The starting design was a 90-residue helical minibinder, modelled against the UPF0125 protein bbp_234 from Buchnera aphidicola subsp. Baizongia pistaciae. Its first helix lay across the target's strands and loops, while its third and fourth reached toward a target helix.

Target sequence: MITITIVYFTNKIQHVKKIKLNIGTPVHEALKILQINIKKNNKIGIYGELVSLNHILNNKDRLEIYRPLKINPRELRKQKINRKLK

Starting design: MSDNFKNYAEGMFYSLYQQFEPGLGEEAIKKDVERLRKTIKRFSLELLKKMLKYLEDLLEDVDEEEYKEVYFTFKTTINLLQEVIKEKEQ

The two are predicted to dock like this:
């Protein structure tokens, strides 16, 4: 068993929860257990590094769920580059 | 090859972007800046410079007037990286 901390925000209030999980549990499974529904544009971080939904959680990980970005800086950059190459 | 500098740069950005949420207040931003500063002080100068360049390139595409909150989040993140880089180069 591992213990992780999950940080998320609702109605501008920070929530911090600790949960116990089996070793080898990926991020998406942890979210499912807590019934946290995220959209594809939500970002997830562990100690200041973005991670994927398939990332395997480690004991004492602090998982943070970030609000979606209204614009995607990577998508804007792709559009600018495409225009320059045309 | 490791592209982990992008995940670290974006992680800093999204962490600060969360603190710009209306209702959290200016102190939430300051608190997160200081937490992130402690984290990135451990990073190599090479990693920090890659993170900085990556964010500067992304900021070029962001209109300050149309996407004000996103723009200021980039500026805050970039300024923090610049401060730590300057300190390490002394």
């Amino acid at each position: 068993m591992i213990t992780i901390t999950i940080v998320y925000f609702t109605n501008k209030i920070q929530h911090v929860k600790k949960i116990k999980l089996n070793i080898g549990t990926p991020v998406h499974e942890a979210l499912k257990i807590l019934q946290i529904n995220i959209k594809k544009n939500n970002k997830i971080g562990i100690y200041g590094e973005l991670v994927s939904l398939n990332h395997i959680l480690n004991n004492k990980d602090r998982l943070e769920i970030y609000r979606p970005l209204k614009i995607n800086p990577r998508e804007l950059r792709k559009q600018k580059i495409n225009r320059k190459l045309k | 090859m490791s592209d982990n500098f992008k995940n670290y740069a974006e992680g800093m950005f999204y962490s600060l972007y969360q603190q710009f949420e209306p209702g959290l207040g200016e102190e939430a931003i300051k608190k997160d800046v200081e937490r992130l500063r402690k984290t990135i002080k451990r990073f190599s100068l090479e990693l920090l410079k890659k993170m900085l360049k990556y964010l500067e390139d992304l900021l070029e595409d962001v209109d300050e007037e149309e996407y004000k909150e996103v723009y200021f989040t980039f500026k805050t993140t970039i300024n923090l990286l610049q401060e730590v880089i300057k300190e390490k180069e002394q």

The binder's Tyr14 sat among target residues Lys43, Leu50, Tyr66 and Leu69, and its Glu21 paired with target Arg67. All structures and binding outcomes here were computed, not measured. Each variant was built on the best design so far, the baseline.

The binder was first altered by S15M/D61Y. Its Ser15 had touched target Tyr66, and its Asp61 target Leu76, Arg77 and Lys80. The predicted grip tightened, and this became the baseline. Both replacements kept those partners, so the larger, less polar side chains may have covered the same surfaces more fully.

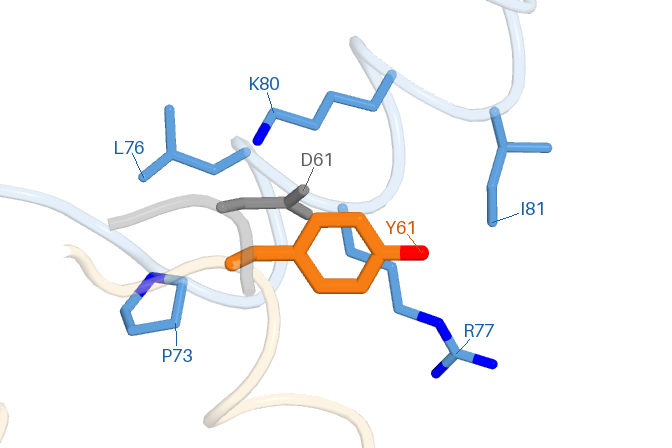
D61Y beside target Leu76, Arg77 and Lys80, with the old side chain gray, the new one orange and target residues blue. Each close-up shows one of several predicted models, with close polar atoms joined by dashes; the discussion ignores those that don't recur across predictions.

Y17D/Q18M/R35W replaced a tyrosine on target Arg67 and Leu69, a glutamine on target Tyr66 and an arginine beside target Arg62. The prediction was roughly affinity-neutral, and the baseline stayed. The aspartate formed a salt bridge with target Arg67, the methionine added target Phe9 and Glu64, and the tryptophan met target Tyr47. These gains may only have offset what was removed.

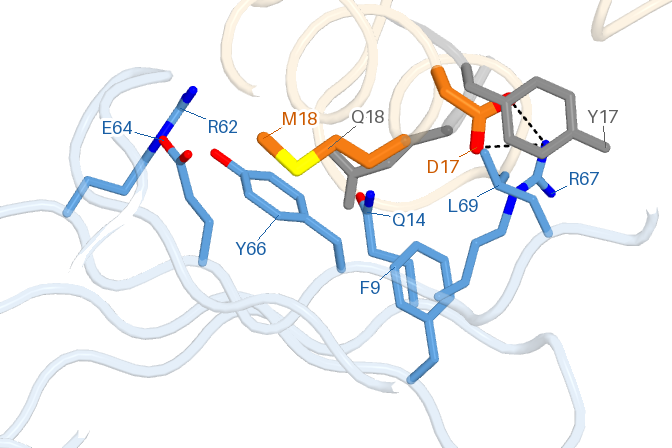
Q18M and Y17D near target Phe9, Glu64, Tyr66, Arg67 and Leu69.

Y14D/V70Y changed the tyrosine lying among target Lys43, Leu50, Tyr66 and Leu69, and a valine on target Ile71. Predicted affinity sank below the baseline. The new tyrosine hydrogen-bonded to the target backbone, while the aspartate paired with target Lys43 but lost both leucines. A salt bridge was perhaps a poor trade for the ring's packing.

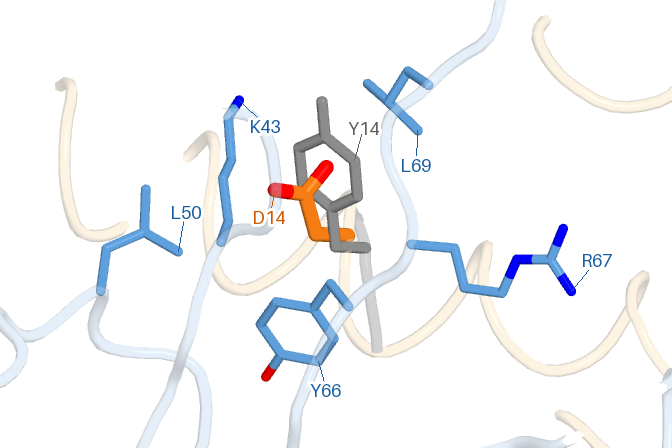
Y14D among target Lys43, Leu50, Tyr66 and Leu69.

In N7L/E21D/L24F/Y61D, the outgoing residues had touched, respectively, the target's Leu50, its Phe9 and Arg67, its Gln14 (faintly) and its helix. In the modelled complex, the variant bound about as favorably as the baseline and was set aside. Binder Asp21 kept the salt bridge to target Arg67, the phenylalanine found no lasting partner, and binder Asp61 lost target Arg77. New hydrogen bonds elsewhere may have compensated.

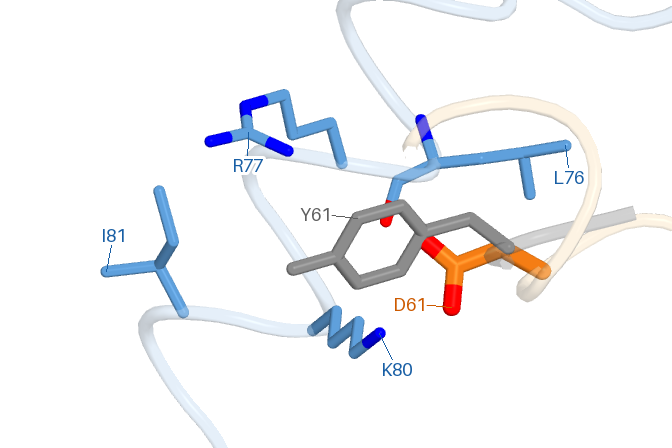
Y61D facing target Leu76, Arg77 and Lys80.

E21D/L24Y/V70Q altered the glutamate paired with target Arg67, the leucine grazing target Gln14 and the valine on target Ile71. The computed grip tightened, and all three were carried forward. The aspartate held the salt bridge, the tyrosine settled against target Phe9, and the glutamine hydrogen-bonded to the backbone of target Lys70 and Ile71. Aromatic packing and an amide that satisfied exposed backbone plausibly shared the credit.

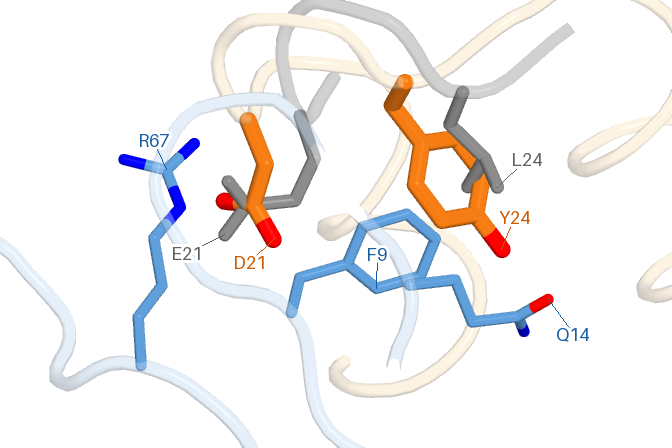
E21D and L24Y near target Phe9, Gln14 and Arg67.

Y8S/Y14I/F20Q exchanged three aromatics: one hydrogen-bonded to target Glu49, one lying against target Tyr66 and its neighbors, and one brushing target Arg67. It was predicted to be strongly affinity-reducing. No reliable bound arrangement emerged, so contacts could not explain the loss.

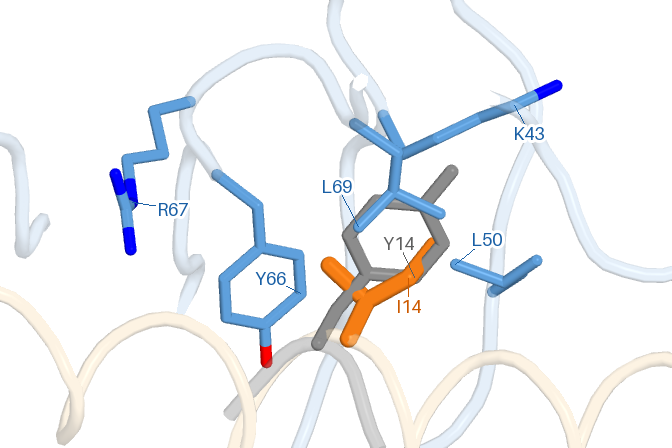
Y14I with target Lys43, Leu50, Tyr66 and Leu69.

Q19L/R35I replaced a glutamine with no regular partner and an arginine against the like-charged target Arg62. Expected affinity fell below the baseline. The leucine found no partner either, while the isoleucine stayed on target Arg62, which gained a salt bridge from binder Asp32. Binder Glu69 lost its bridge to target Arg67, but these mixed changes offered no clear explanation.

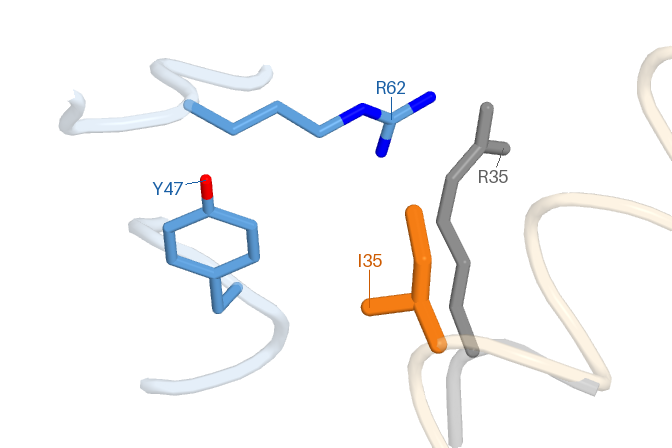
R35I beside target Tyr47 and Arg62.

N7L/F13V changed an asparagine on target Leu50 and a phenylalanine on target Leu69. In the model, this variant bound less favorably than the baseline. The new leucine kept only the backbone hydrogen bond to target Leu50, and the valine scarcely reached target Leu69. Reduced hydrophobic cover was a possible cause.

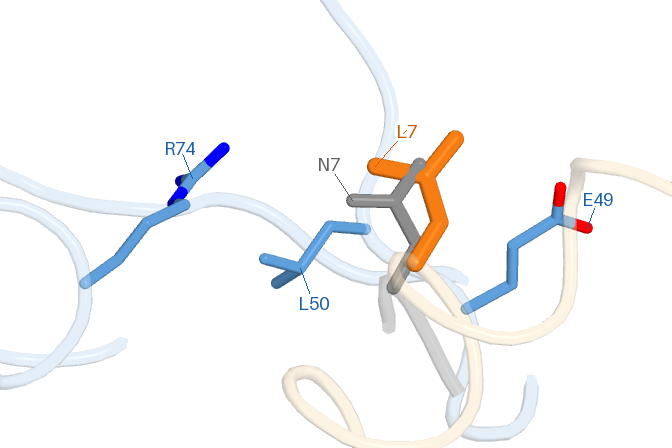
N7L near target Glu49, Leu50 and Arg74.

K6R/N7L/Y8A/P22A altered both ends of the binder's first helix. The lysine had been near target Arg77, the asparagine and tyrosine had hydrogen-bonded to target Leu50 and Glu49, and the proline had grazed target Lys12. The predicted grip tightened, giving a new baseline. Binder Leu7 and Ala8 made only glancing contact, and the arginine sat near target Arg74. However, binder Ala22 nestled against target Phe9 and Lys12, and binder Gln18 gained target Phe9 and Arg67. The helix may have settled into a better position, with more contact at its far end.

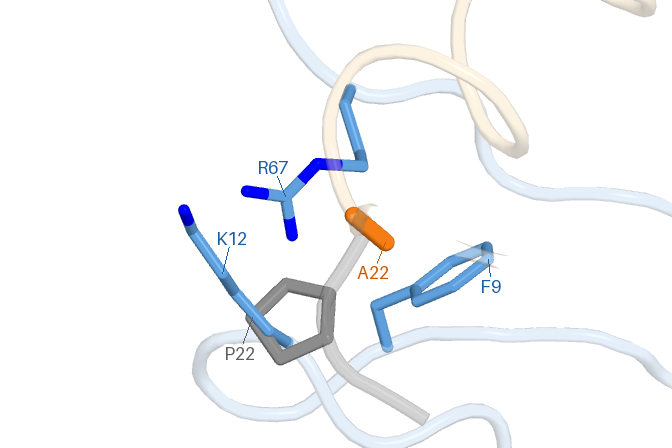
P22A near target Phe9, Lys12 and Arg67, with the old binder laid onto the new pose.

E66K/T77S involved two binder residues without consistent target contacts. It was classed as affinity-enhancing in the prediction and was kept. Neither replacement engaged the target, and although binder Phe43 now touched target Glu49, the contacts left the gain unexplained.

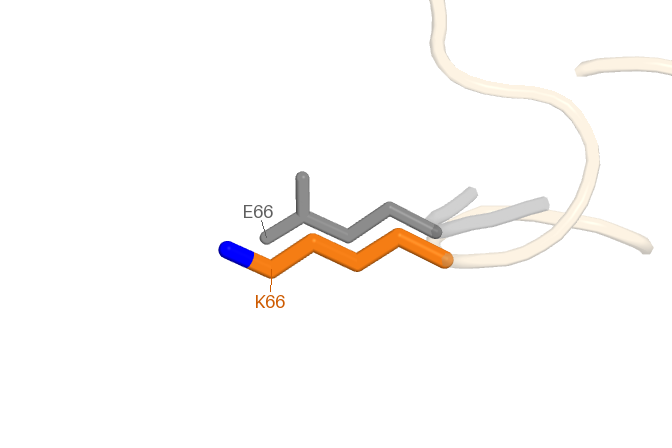
E66K, with no target residue close enough to be drawn.

M15I/A22Y/R42K changed a methionine on target Tyr47, Gly48 and Tyr66, the alanine against target Phe9 and Lys12, and an arginine paired with target Glu49. Predicted affinity sank far below the baseline, and the binder could not be placed with confidence. A tyrosine might have been too bulky for the alanine's spot, but that remained a guess.

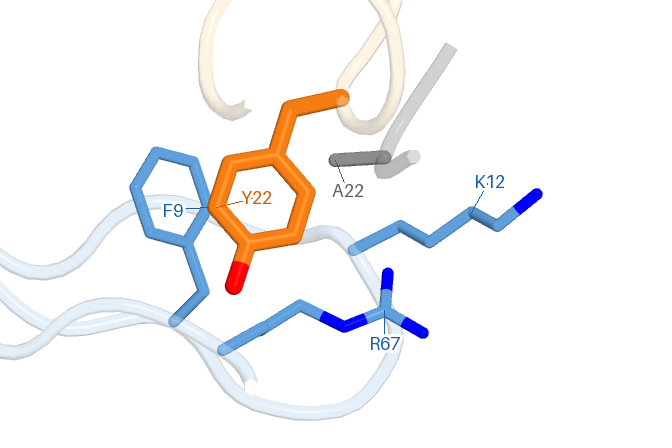
A22Y with target Phe9, Lys12 and Arg67.

Y14W/Y67D replaced one tyrosine on target Lys43, Tyr66 and Leu69, and another on target Lys70 and Ile71. The modelled variant bound far less favorably than the baseline. The tryptophan additionally reached target Arg67 and Pro68, while the aspartate traded packing for a salt bridge with target Lys70. Either an awkward fit of the larger ring or the lost packing could have been responsible.

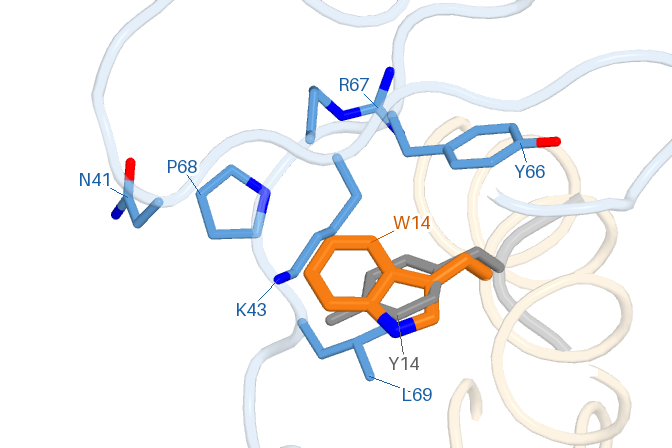
Y14W among target Lys43, Tyr66, Arg67, Pro68 and Leu69.

The binder was next altered by Q19L/R35I/F43K, at residues that had skimmed target Gln14, leaned on target Arg62 and touched target Glu49, respectively. Its predicted grip tightened, and it became the baseline. The leucine reached target Phe9, the isoleucine lay against target Tyr47 and Arg62, and the lysine formed a salt bridge with target Glu49. Q19L/R35I had fared worse on an earlier baseline, so the difference could have come from the new charge pair, the intervening mutations or both.

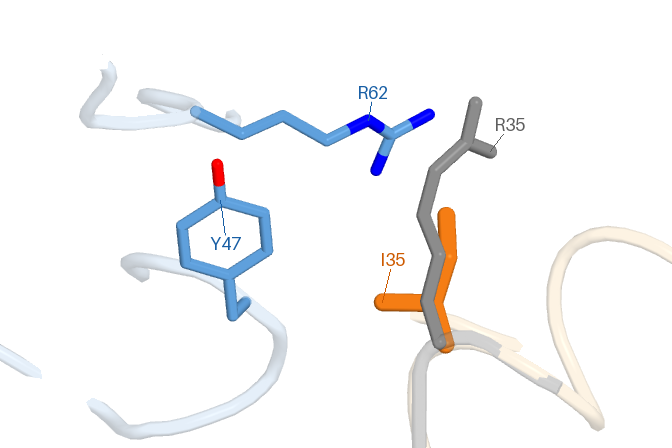
R35I next to target Tyr47 and Arg62.

Y14I/I35D/Y61W changed the tyrosine on target Lys43, Tyr66 and Leu69, the newly installed isoleucine on target Tyr47 and Arg62, and a tyrosine now against target Lys80 and Arg83. The computed effect was strongly affinity-reducing. Binder Ile14 and Trp61 retained those partners, but the aspartate disengaged, and binder Gln18 lost backbone-mediated hydrogen bonds with target Arg67. Lost packing and a shifted first helix may both have contributed.

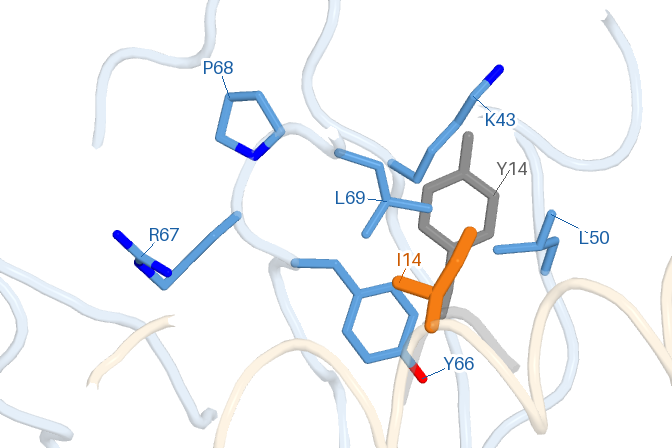
Y14I among target Lys43, Leu50, Tyr66 and Leu69.

Y14M/Y24I/I35Q changed the same tyrosine on target Tyr66 and isoleucine on target Tyr47, plus binder Tyr24, which touched target Phe9 and hydrogen-bonded to the backbone of target Gln14. Expected affinity dropped far below the baseline. Much of the packing survived, but that hydrogen bond vanished, the glutamine missed target Arg62, and binder Gln18 again lost bonds to target Arg67. Touching the same neighbors was apparently no substitute for the tyrosines' shape and hydroxyl groups.

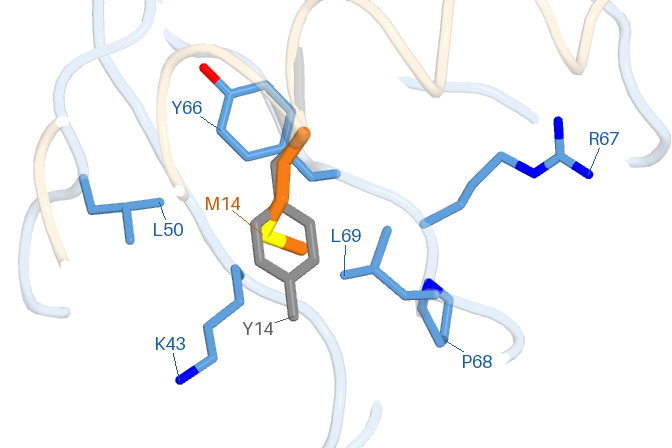
Y14M beside target Lys43, Tyr66 and Leu69.

M15S/Y24L/Y61D restored three starting residues, replacing the methionine on target Gly48, Glu64 and Tyr66, the tyrosine on target Phe9 and Gln14, and the tyrosine on target Lys80 and Arg83. In the model, it bound far less favorably. The aspartate bridged to both basic residues, but the serine kept only target Tyr66 and the leucine only target Phe9. Exposed salt bridges, which compete with water, probably could not repay those losses.

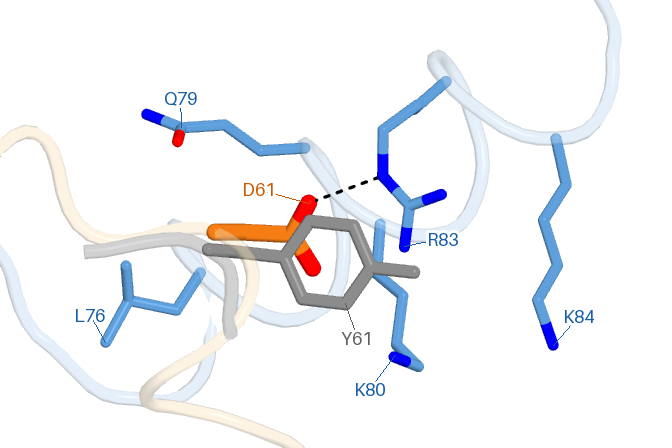
Y61D facing target Leu76, Lys80 and Arg83.

L19K/Y24W changed two binder residues on target Phe9, the tyrosine also being bonded to target Gln14. Predicted affinity fell far below the baseline. Both replacements still touched target Phe9, but the tryptophan made no hydrogen bond to the backbone of target Gln14. That loss, or placing a charge in a hydrophobic cluster, may have accounted for the drop.

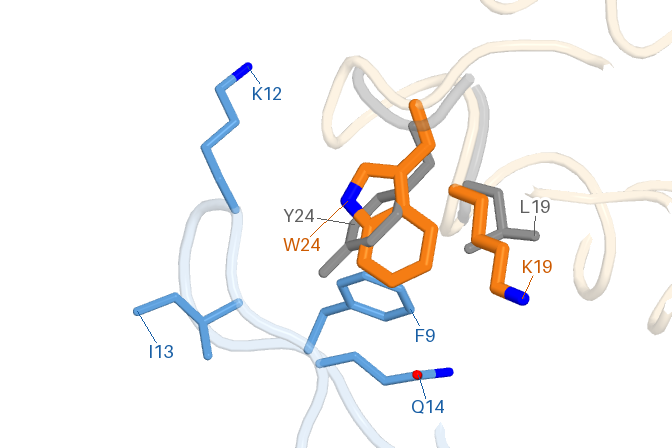
Y24W and L19K near target Phe9, Lys12 and Gln14.

The best design overall was therefore the one produced by Q19L/R35I/F43K, predicted to bind far better than the start and with a confidently modelled interface. In total it carried K6R/N7L/Y8A/S15M/Q19L/E21D/P22A/L24Y/R35I/F43K/D61Y/E66K/V70Q/T77S.

Final design: MSDNFRLAAEGMFYMLYQLFDAGYGEEAIKKDVEILRKTIKRKSLELLKKMLKYLEDLLEYVDEEKYKEQYFTFKTSINLLQEVIKEKEQ

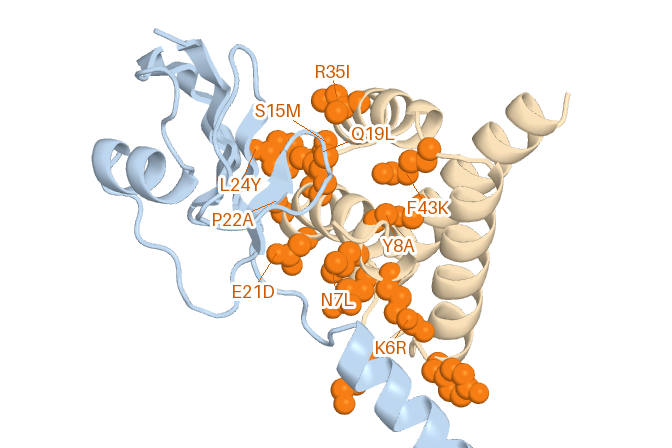
The whole final complex, with the target pale blue, the binder pale orange and side chains that differ from the start as orange spheres.

Mutations always came in groups, so the preferences at single positions remained inferences. The predictions favored an interface carried by the binder's first helix and the following loop. Binder Phe13, Tyr14 and Met15 covered the patch around target Tyr66 and Leu69, while hydrophobic Leu19, small Ala22 and aromatic Tyr24 on the binder surrounded target Phe9. Further out, they favored nonpolar or aromatic packing from binder Ile35, Tyr61 and Tyr67.

The favored polar residues had specific partners. Binder Gln18, Tyr24 and Gln70 hydrogen-bonded to the target backbone, an acid at binder position 21 met target Arg67, and a lysine at binder position 43 met target Glu49. The predictions argued against replacing binder Tyr14, or Tyr24 once installed, since every such variant fared worse. They also gave no support to swapping an interface tyrosine for aspartate, even when that created a salt bridge.